Student: The target is the DWNN domain-containing protein from Anthemideae, possibly a single domain of it: MSIRFKFKSVIEFETLDIGRKPYISIGEVRSRIMNVKKLDNVFRKDSDLVLYDAVTGLEYGDDMFQIPTGSSLIVKRVPVEVASSAM
The starting binder is a nanobody: QVQLVESGGGLVQAGGSLRLSCAASGYTGSIDFMGWYRQAPGKERELVAGIDLELGSTYYADSVKGRFTISRDNAKNTVYLQMNSLKPEDTAVYYCAALTLGPGSELYWGQGTQVTVSS

In silico complex, binder last:
Amino acid sequence: MSIRFKFKSVIEFETLDIGRKPYISIGEVRSRIMNVKKLDNVFRKDSDLVLYDAVTGLEYGDDMFQIPTGSSLIVKRVPVEVASSAM
Amino acid sequence: QVQLVESGGGLVQAGGSLRLSCAASGYTGSIDFMGWYRQAPGKERELVAGIDLELGSTYYADSVKGRFTISRDNAKNTVYLQMNSLKPEDTAVYYCAALTLGPGSELYWGQGTQVTVSS
């Protein structure tokens, strides 16, 4: 069972294996993507990812929300630094 | 495959400045992040500064905030680290790093450039 994802700047989707889970939370998907793309340990210790449904464009704002296997996601990087919050 | 070439290291007295450069080549799509790590003898490699090449957002380790500035050349995959008010504690080998986010994402490293700050 798997989820597909791509970053907005990337052309091709890639697969996230979720094992035998029929559903997965948005929070877990975000954490898994950070890990497999090495974002949690390299340059952006405080980076945040926003996930969108690739078909409907729905922004997933609730980390507890469950998405089914076979979902396709668009991943957007957003700044979490003080400068982006200091409007 | 990305290749990284660092330059600008050397010996400097405390309070002095150095500017490091890192040029990326080998062009397979876009590089998403570039930055600088450093490693002092007997210590783990630590992130010093980074920049998101799509967003322009920057990151600095607390130990270098206000003293170091990362920047880029908008026309090239080249980043710079301006290091001001250098301290003996900044002595290390400085490594350029680059990350690609496409399928099969890779973290690439330069060979390193020595920075030595004498008291």
Every pose and every verdict on binding here is computed; nothing was measured at the bench.

Student: Take F33E/L101Q first, counting residues straight along the chain. In the parent sequence, F33 in CDR1 packs against the target's L39, F43 and R77. L101 in CDR3 leans on F7, K37, L39 and R77, and its backbone hydrogen-bonds to K37. Is F33E/L101Q predicted to reduce binding to the target?

Tutor: Yes, the prediction is that it reduces it. The model no longer settles on a trustworthy placement, so there are no new contacts to read. Both substitutions put polar or charged groups where greasy side chains met L39, which probably costs packing. The pair can't be split, so neither takes the blame alone. The parent sequence stays.

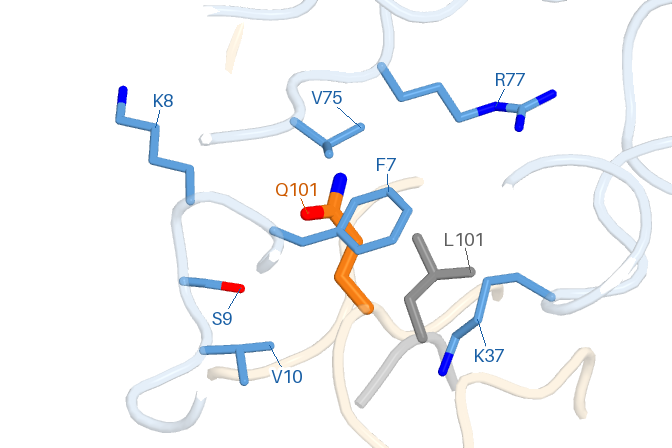
L101Q in close-up, old side chain gray, new one orange and target residues blue, including F7, K37 and R77. Each close-up shows one of several predicted models, with close polar atoms joined by dashes; some don't hold up in repeat predictions, and the text doesn't count them.

Student: Now L101Y by itself, at that same CDR3 leucine with its contacts to F7, K37, L39 and R77. Would it be expected to disrupt binding?

Tutor: Yes, binding is predicted to be disrupted, and this time position 101 is isolated. Again the model gives no dependable pose. Tyrosine is larger than leucine and carries a polar hydroxyl, so my inference is that it replaces a compact, greasy side chain poorly here. L101 stays.

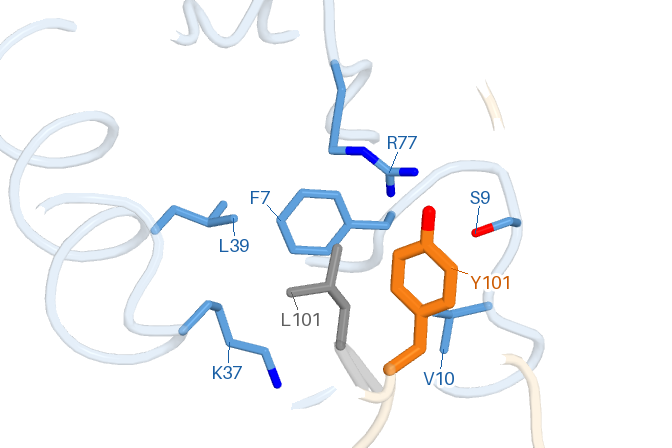
L101Y laid onto the earlier design's pose, with the target's F7, K37, L39 and R77 among the residues drawn.

Student: Next is G104A, also in CDR3. G104 only grazes the target's K37. With this substitution, is binding predicted to be tightened or loosened?

Tutor: Loosened, by the model's reckoning. No reliable pose comes back, and the old contact was too slight to explain the loss. One possibility, inferred from size alone, is that the loop has little room for even an extra methyl group. G104 is kept.

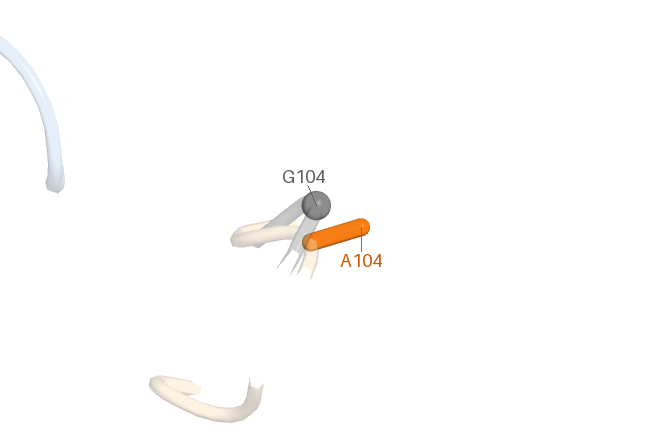
G104A in close-up, with no target residue near enough to be drawn.

Student: Two positions along is E106N. E106 makes no steady contact with the target. Would this substitution be a predicted step backward for the binder?

Tutor: No, a step forward, according to the prediction. N106 hydrogen-bonds to the backbone of the target's K37 and also to K38. Charge alone would have favored glutamate beside two lysines, so the gain more likely comes from the hydrogen bonds that the neutral amide makes. E106N is carried forward into the parent sequence.

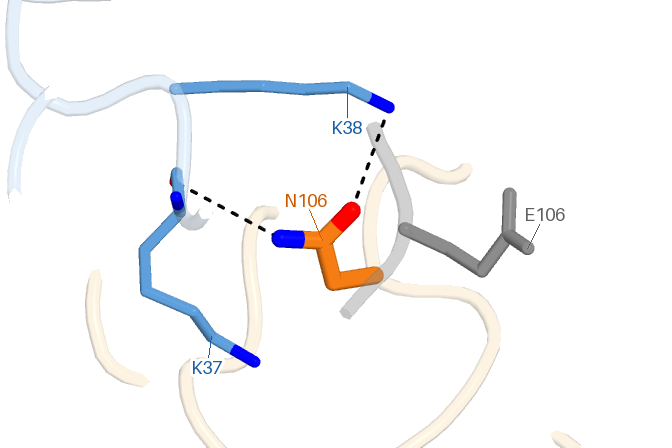
E106N in close-up, with the target's K37 and K38.

Student: On that new parent sequence comes L55V/L107G. L55 in CDR2 packs against the target's R77, V78 and P79, while L107 in CDR3 just brushes K38 and V42. How is binding predicted to shift, if at all?

Tutor: It shifts downward in the prediction, and the pose is lost with it. Both substitutions trim greasy side chains, so lost packing is a fair inference. L55 had more contact to lose, but this round can't show which change matters. Neither is kept.

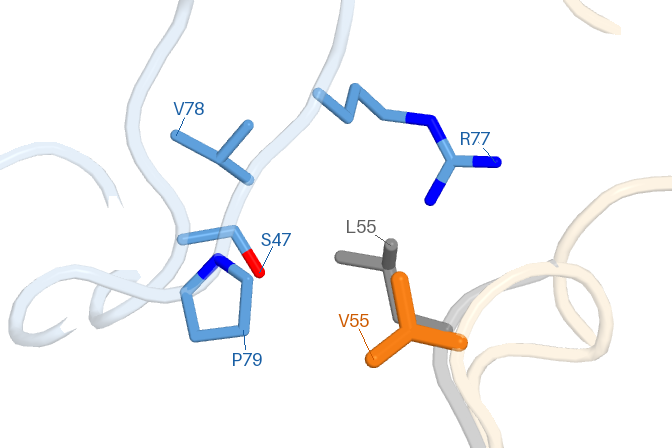
L55V laid onto the earlier design's pose, with the target's S47, R77, V78 and P79.

Student: F33A/L99G also trims two side chains. F33 packs on the target's L39, F43 and R77, and L99 in CDR3 packs on F43. Will this pair let the binder engage the target more strongly, as far as the model can tell?

Tutor: No, about as strongly. In the predicted pose A33 still packs on F43, while G99 merely skims F43 and R44. Y37, a framework residue, now packs on F43 but gives up its hydrogen bond to the backbone of V42, and L101 loses L39. The new contact at Y37 may offset some of the losses. The parent sequence is unchanged.

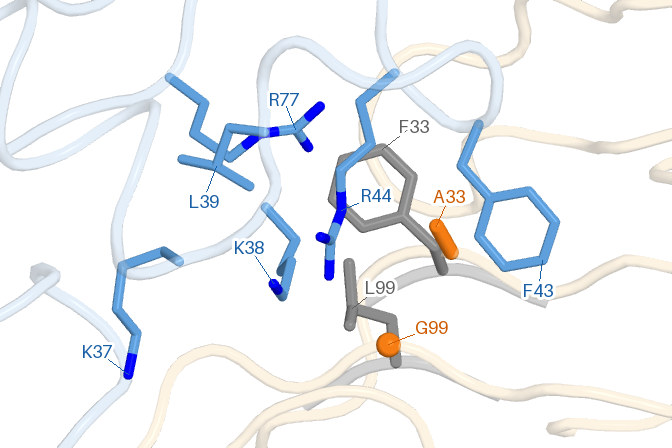
F33A/L99G in close-up, with L39, F43, R44 and R77 among the target residues drawn.

Student: What about L107F? L107 has only light contact with the target's K38 and V42. Is the larger side chain predicted to reduce binding?

Tutor: Yes, a reduction is predicted, with no pose the model trusts. Phenylalanine is just as greasy but bulkier, so size is the likelier problem. L107 stays.

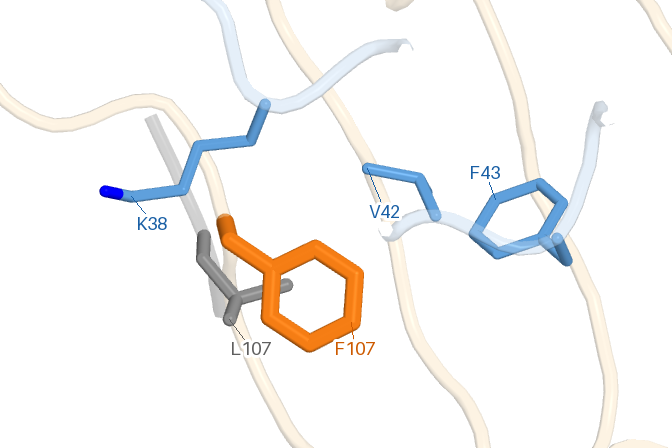
L107F in close-up, with the target's K38, V42 and F43.

Student: Then L101W/N106Y. L101 packs on the target's F7, L39 and R77 and keeps its backbone hydrogen bond to K37. N106 hydrogen-bonds to K38 and to the backbone of K37. Would this pair be expected to disrupt binding?

Tutor: Yes, and severely, by the prediction. The model can't place the loop with confidence. Two bulky aromatic side chains probably crowd this stretch of CDR3, though the round doesn't divide the damage between them. Both old residues remain.

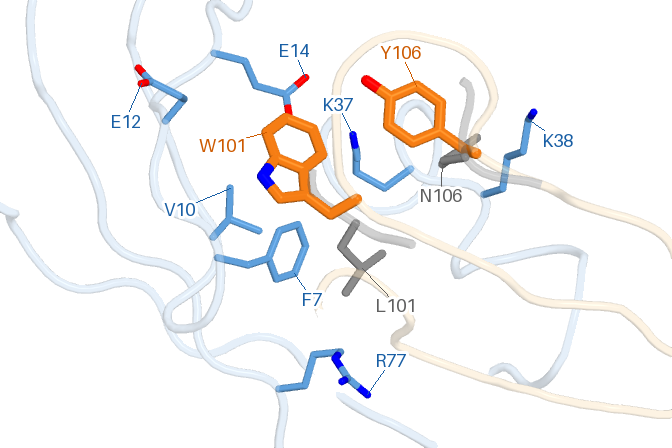
L101W/N106Y laid onto the earlier design's pose, with F7, K37, K38 and R77 among the target residues drawn.

Student: D32R reverses a charge in CDR1, where D32 forms a salt bridge with the target's R77. Is binding predicted to be tightened or loosened?

Tutor: Loosened, and by a wide margin in the prediction. No convincing pose survives. An arginine facing R77 would swap attraction for repulsion, which is the natural inference. D32 stays.

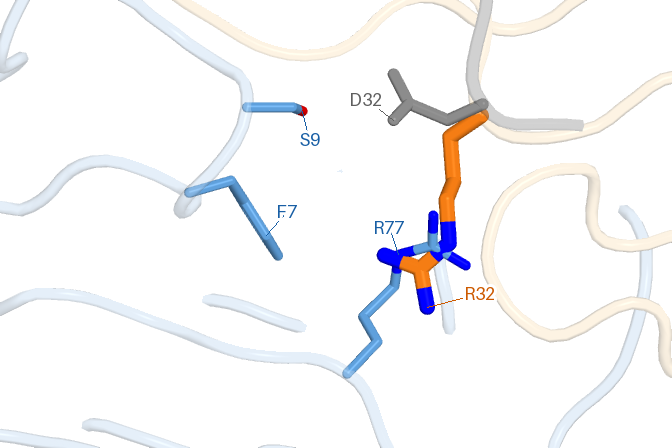
D32R laid onto the earlier design's pose, with the target's F7, S9 and R77.

Student: Nearby in CDR1 is S30Y. S30 barely reaches the target's S9. Would this be a predicted step backward?

Tutor: No, more like standing still, as modelled. Y30 finds no steady partner on the target, so the extra ring seems to add nothing in this setting. The substitution isn't carried forward.

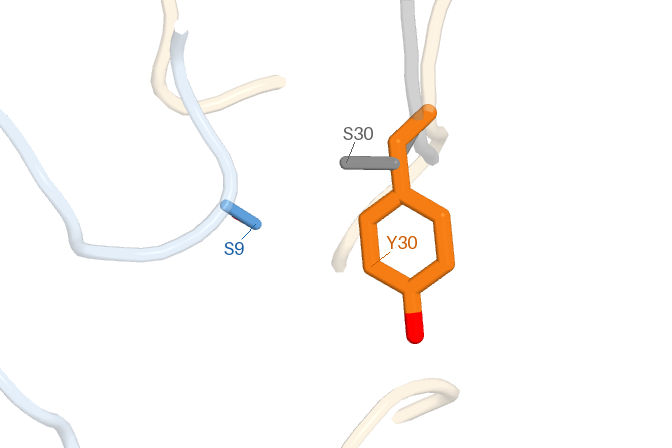
S30Y in close-up, with the target's S9.

Student: Suppose S30Y comes back together with a CDR2 change, as S30Y/G50S. S30 skims S9, and G50 only just meets the target's F43. How is binding predicted to shift?

Tutor: It shifts upward in the prediction. S50 packs on F43, and S57 gains a hydrogen bond to the target's D46. Y30 still only grazes S9. There are costs, too: D52 now lies near D46, a like charge, and D32 loses its salt bridge with R77 in this pose. Since S30Y alone changed little, G50S or the combination looks responsible, but G50S was never tried alone. Both substitutions join the parent sequence.

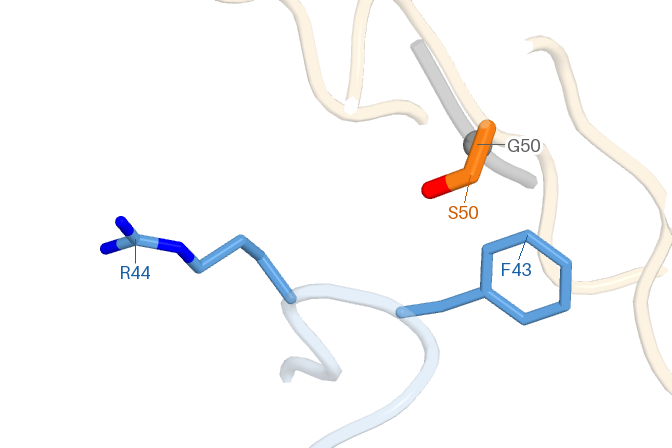
G50S in close-up, with the target's F43 and R44.

Student: With those in place, consider F33H. F33 packs on the target's L39, F43 and R77. Will histidine let the binder engage the target more strongly, in the model's view?

Tutor: Yes, far more strongly, according to the prediction. H33 still packs on F43 and adds a hydrogen bond to D46. Elsewhere, Y30 now packs on V10 and hydrogen-bonds to E12 and to the backbone of I11, though N106 loses its bonds to K37 and K38. Histidine plausibly suits the spot because it is both aromatic and polar. F33H is carried forward.

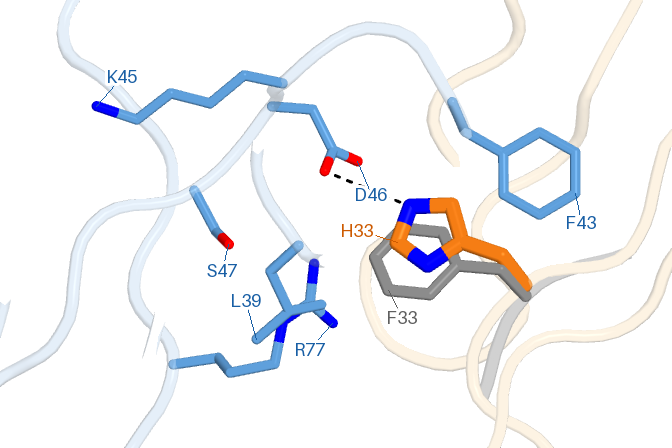
F33H in close-up, with L39, F43, D46 and R77 among the target residues drawn.

Student: Y59F removes just a hydroxyl in CDR2, where Y59 packs on the target's R44. Is it predicted to reduce binding?

Tutor: No, predicted binding holds. F59 packs on R44 just as Y59 did, which suggests that the ring matters here and the hydroxyl doesn't. With no gain, Y59 stays.

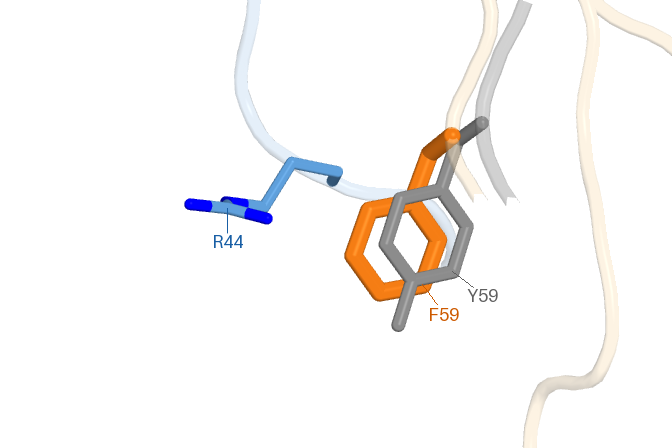
Y59F in close-up, with the target's R44.

Student: D52E keeps the charge but lengthens the side chain. D52, in CDR2, has a salt bridge with the target's R77 and packs on D46 despite the like charge. Would the change be expected to disrupt binding?

Tutor: Yes, badly, by the prediction. E52 keeps the salt bridge and packs on R77, so a lost charge pair isn't the explanation. But L55 drops its contacts with R77 and P79, and S57 loses its hydrogen bond to D46. The extra length probably disturbs these neighbors. D52 stays.

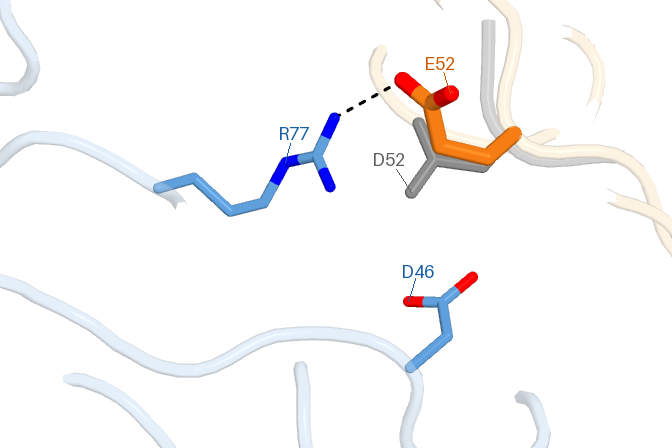
D52E in close-up, with the target's D46 and R77.

Student: L55V now comes alone. L55 packs on the target's R77 and P79. Is binding predicted to be tightened or loosened?

Tutor: Loosened, in the model. V55 has no steady contact with the target, and S57 again loses D46, although H33 now packs on that residue. Valine is shorter, so it likely falls short of what leucine reaches. L55 is kept.

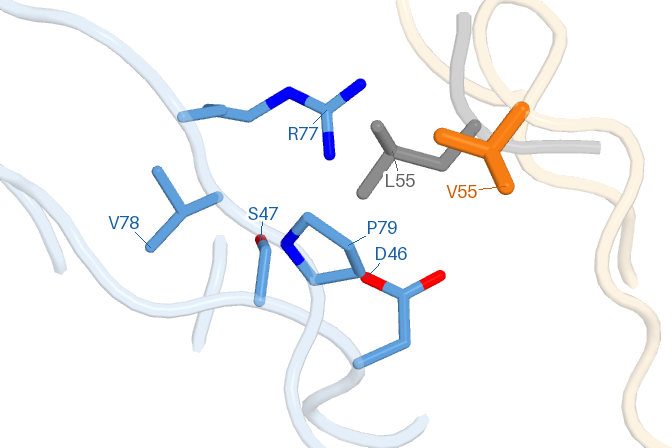
L55V in close-up, with D46, R77, V78 and P79 among the target residues drawn.

Student: Last, M34F in CDR1. M34 hardly touches the target's F43. Would it be a predicted step backward?

Tutor: Yes, binding is predicted to worsen. F34 touches F43 just as lightly, and Y37 even gains packing there, so the contacts don't explain the result. M34 stays.

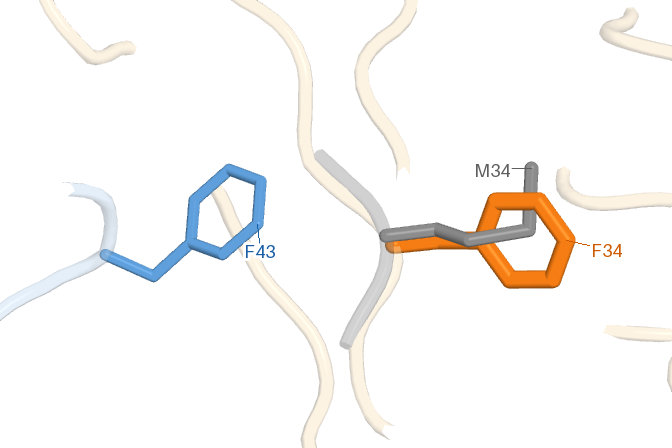
M34F in close-up, with the target's F43.

Student: So which sequence ends up best?

Tutor: The parent sequence carrying S30Y, F33H, G50S and E106N, predicted to bind far better than the start: QVQLVESGGGLVQAGGSLRLSCAASGYTGYIDHMGWYRQAPGKERELVASIDLELGSTYYADSVKGRFTISRDNAKNTVYLQMNSLKPEDTAVYYCAALTLGPGSNLYWGQGTQVTVSS

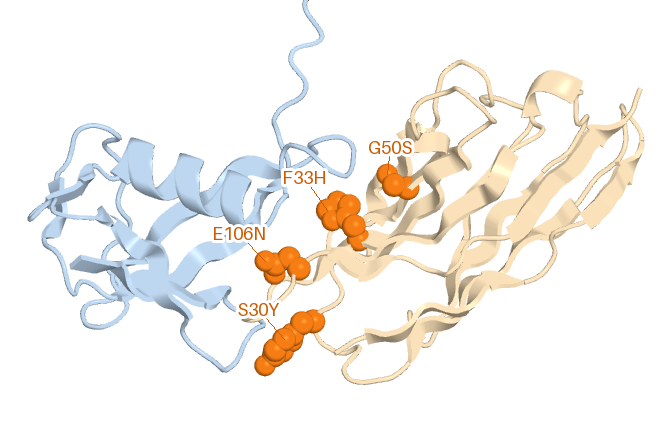
The whole final complex, target pale blue and binder pale orange, with the side chains that differ from the start as orange spheres.

Student: What does this target want from a binder, then?

Tutor: The predictions favor acids around the target's R77: D32, D52 and E54 all bridge to it in the final model. Position 32 shouldn't turn positive, and 52 wants aspartate's length as well as its charge. Next to them, L55 should stay leucine, since valine loses its hold on R77 and P79.

At 33, histidine is strongly favored, meeting F43 and D46 together. Y30 helps only in company: it made its contacts with V10, I11 and E12 once H33 was present. S50 packs on F43, but its own share of the gain is unproven. At 59, an aromatic ring against R44 is enough.

In CDR3, L101 should stay a leucine that reaches F7 and L39; tyrosine fails there alone, and glutamine and tryptophan fail in pairs. Asparagine is favored over glutamate at 106, near K37 and K38. Keep G104, and avoid phenylalanine at 107 and at 34, even though the reason at 34 remains unclear.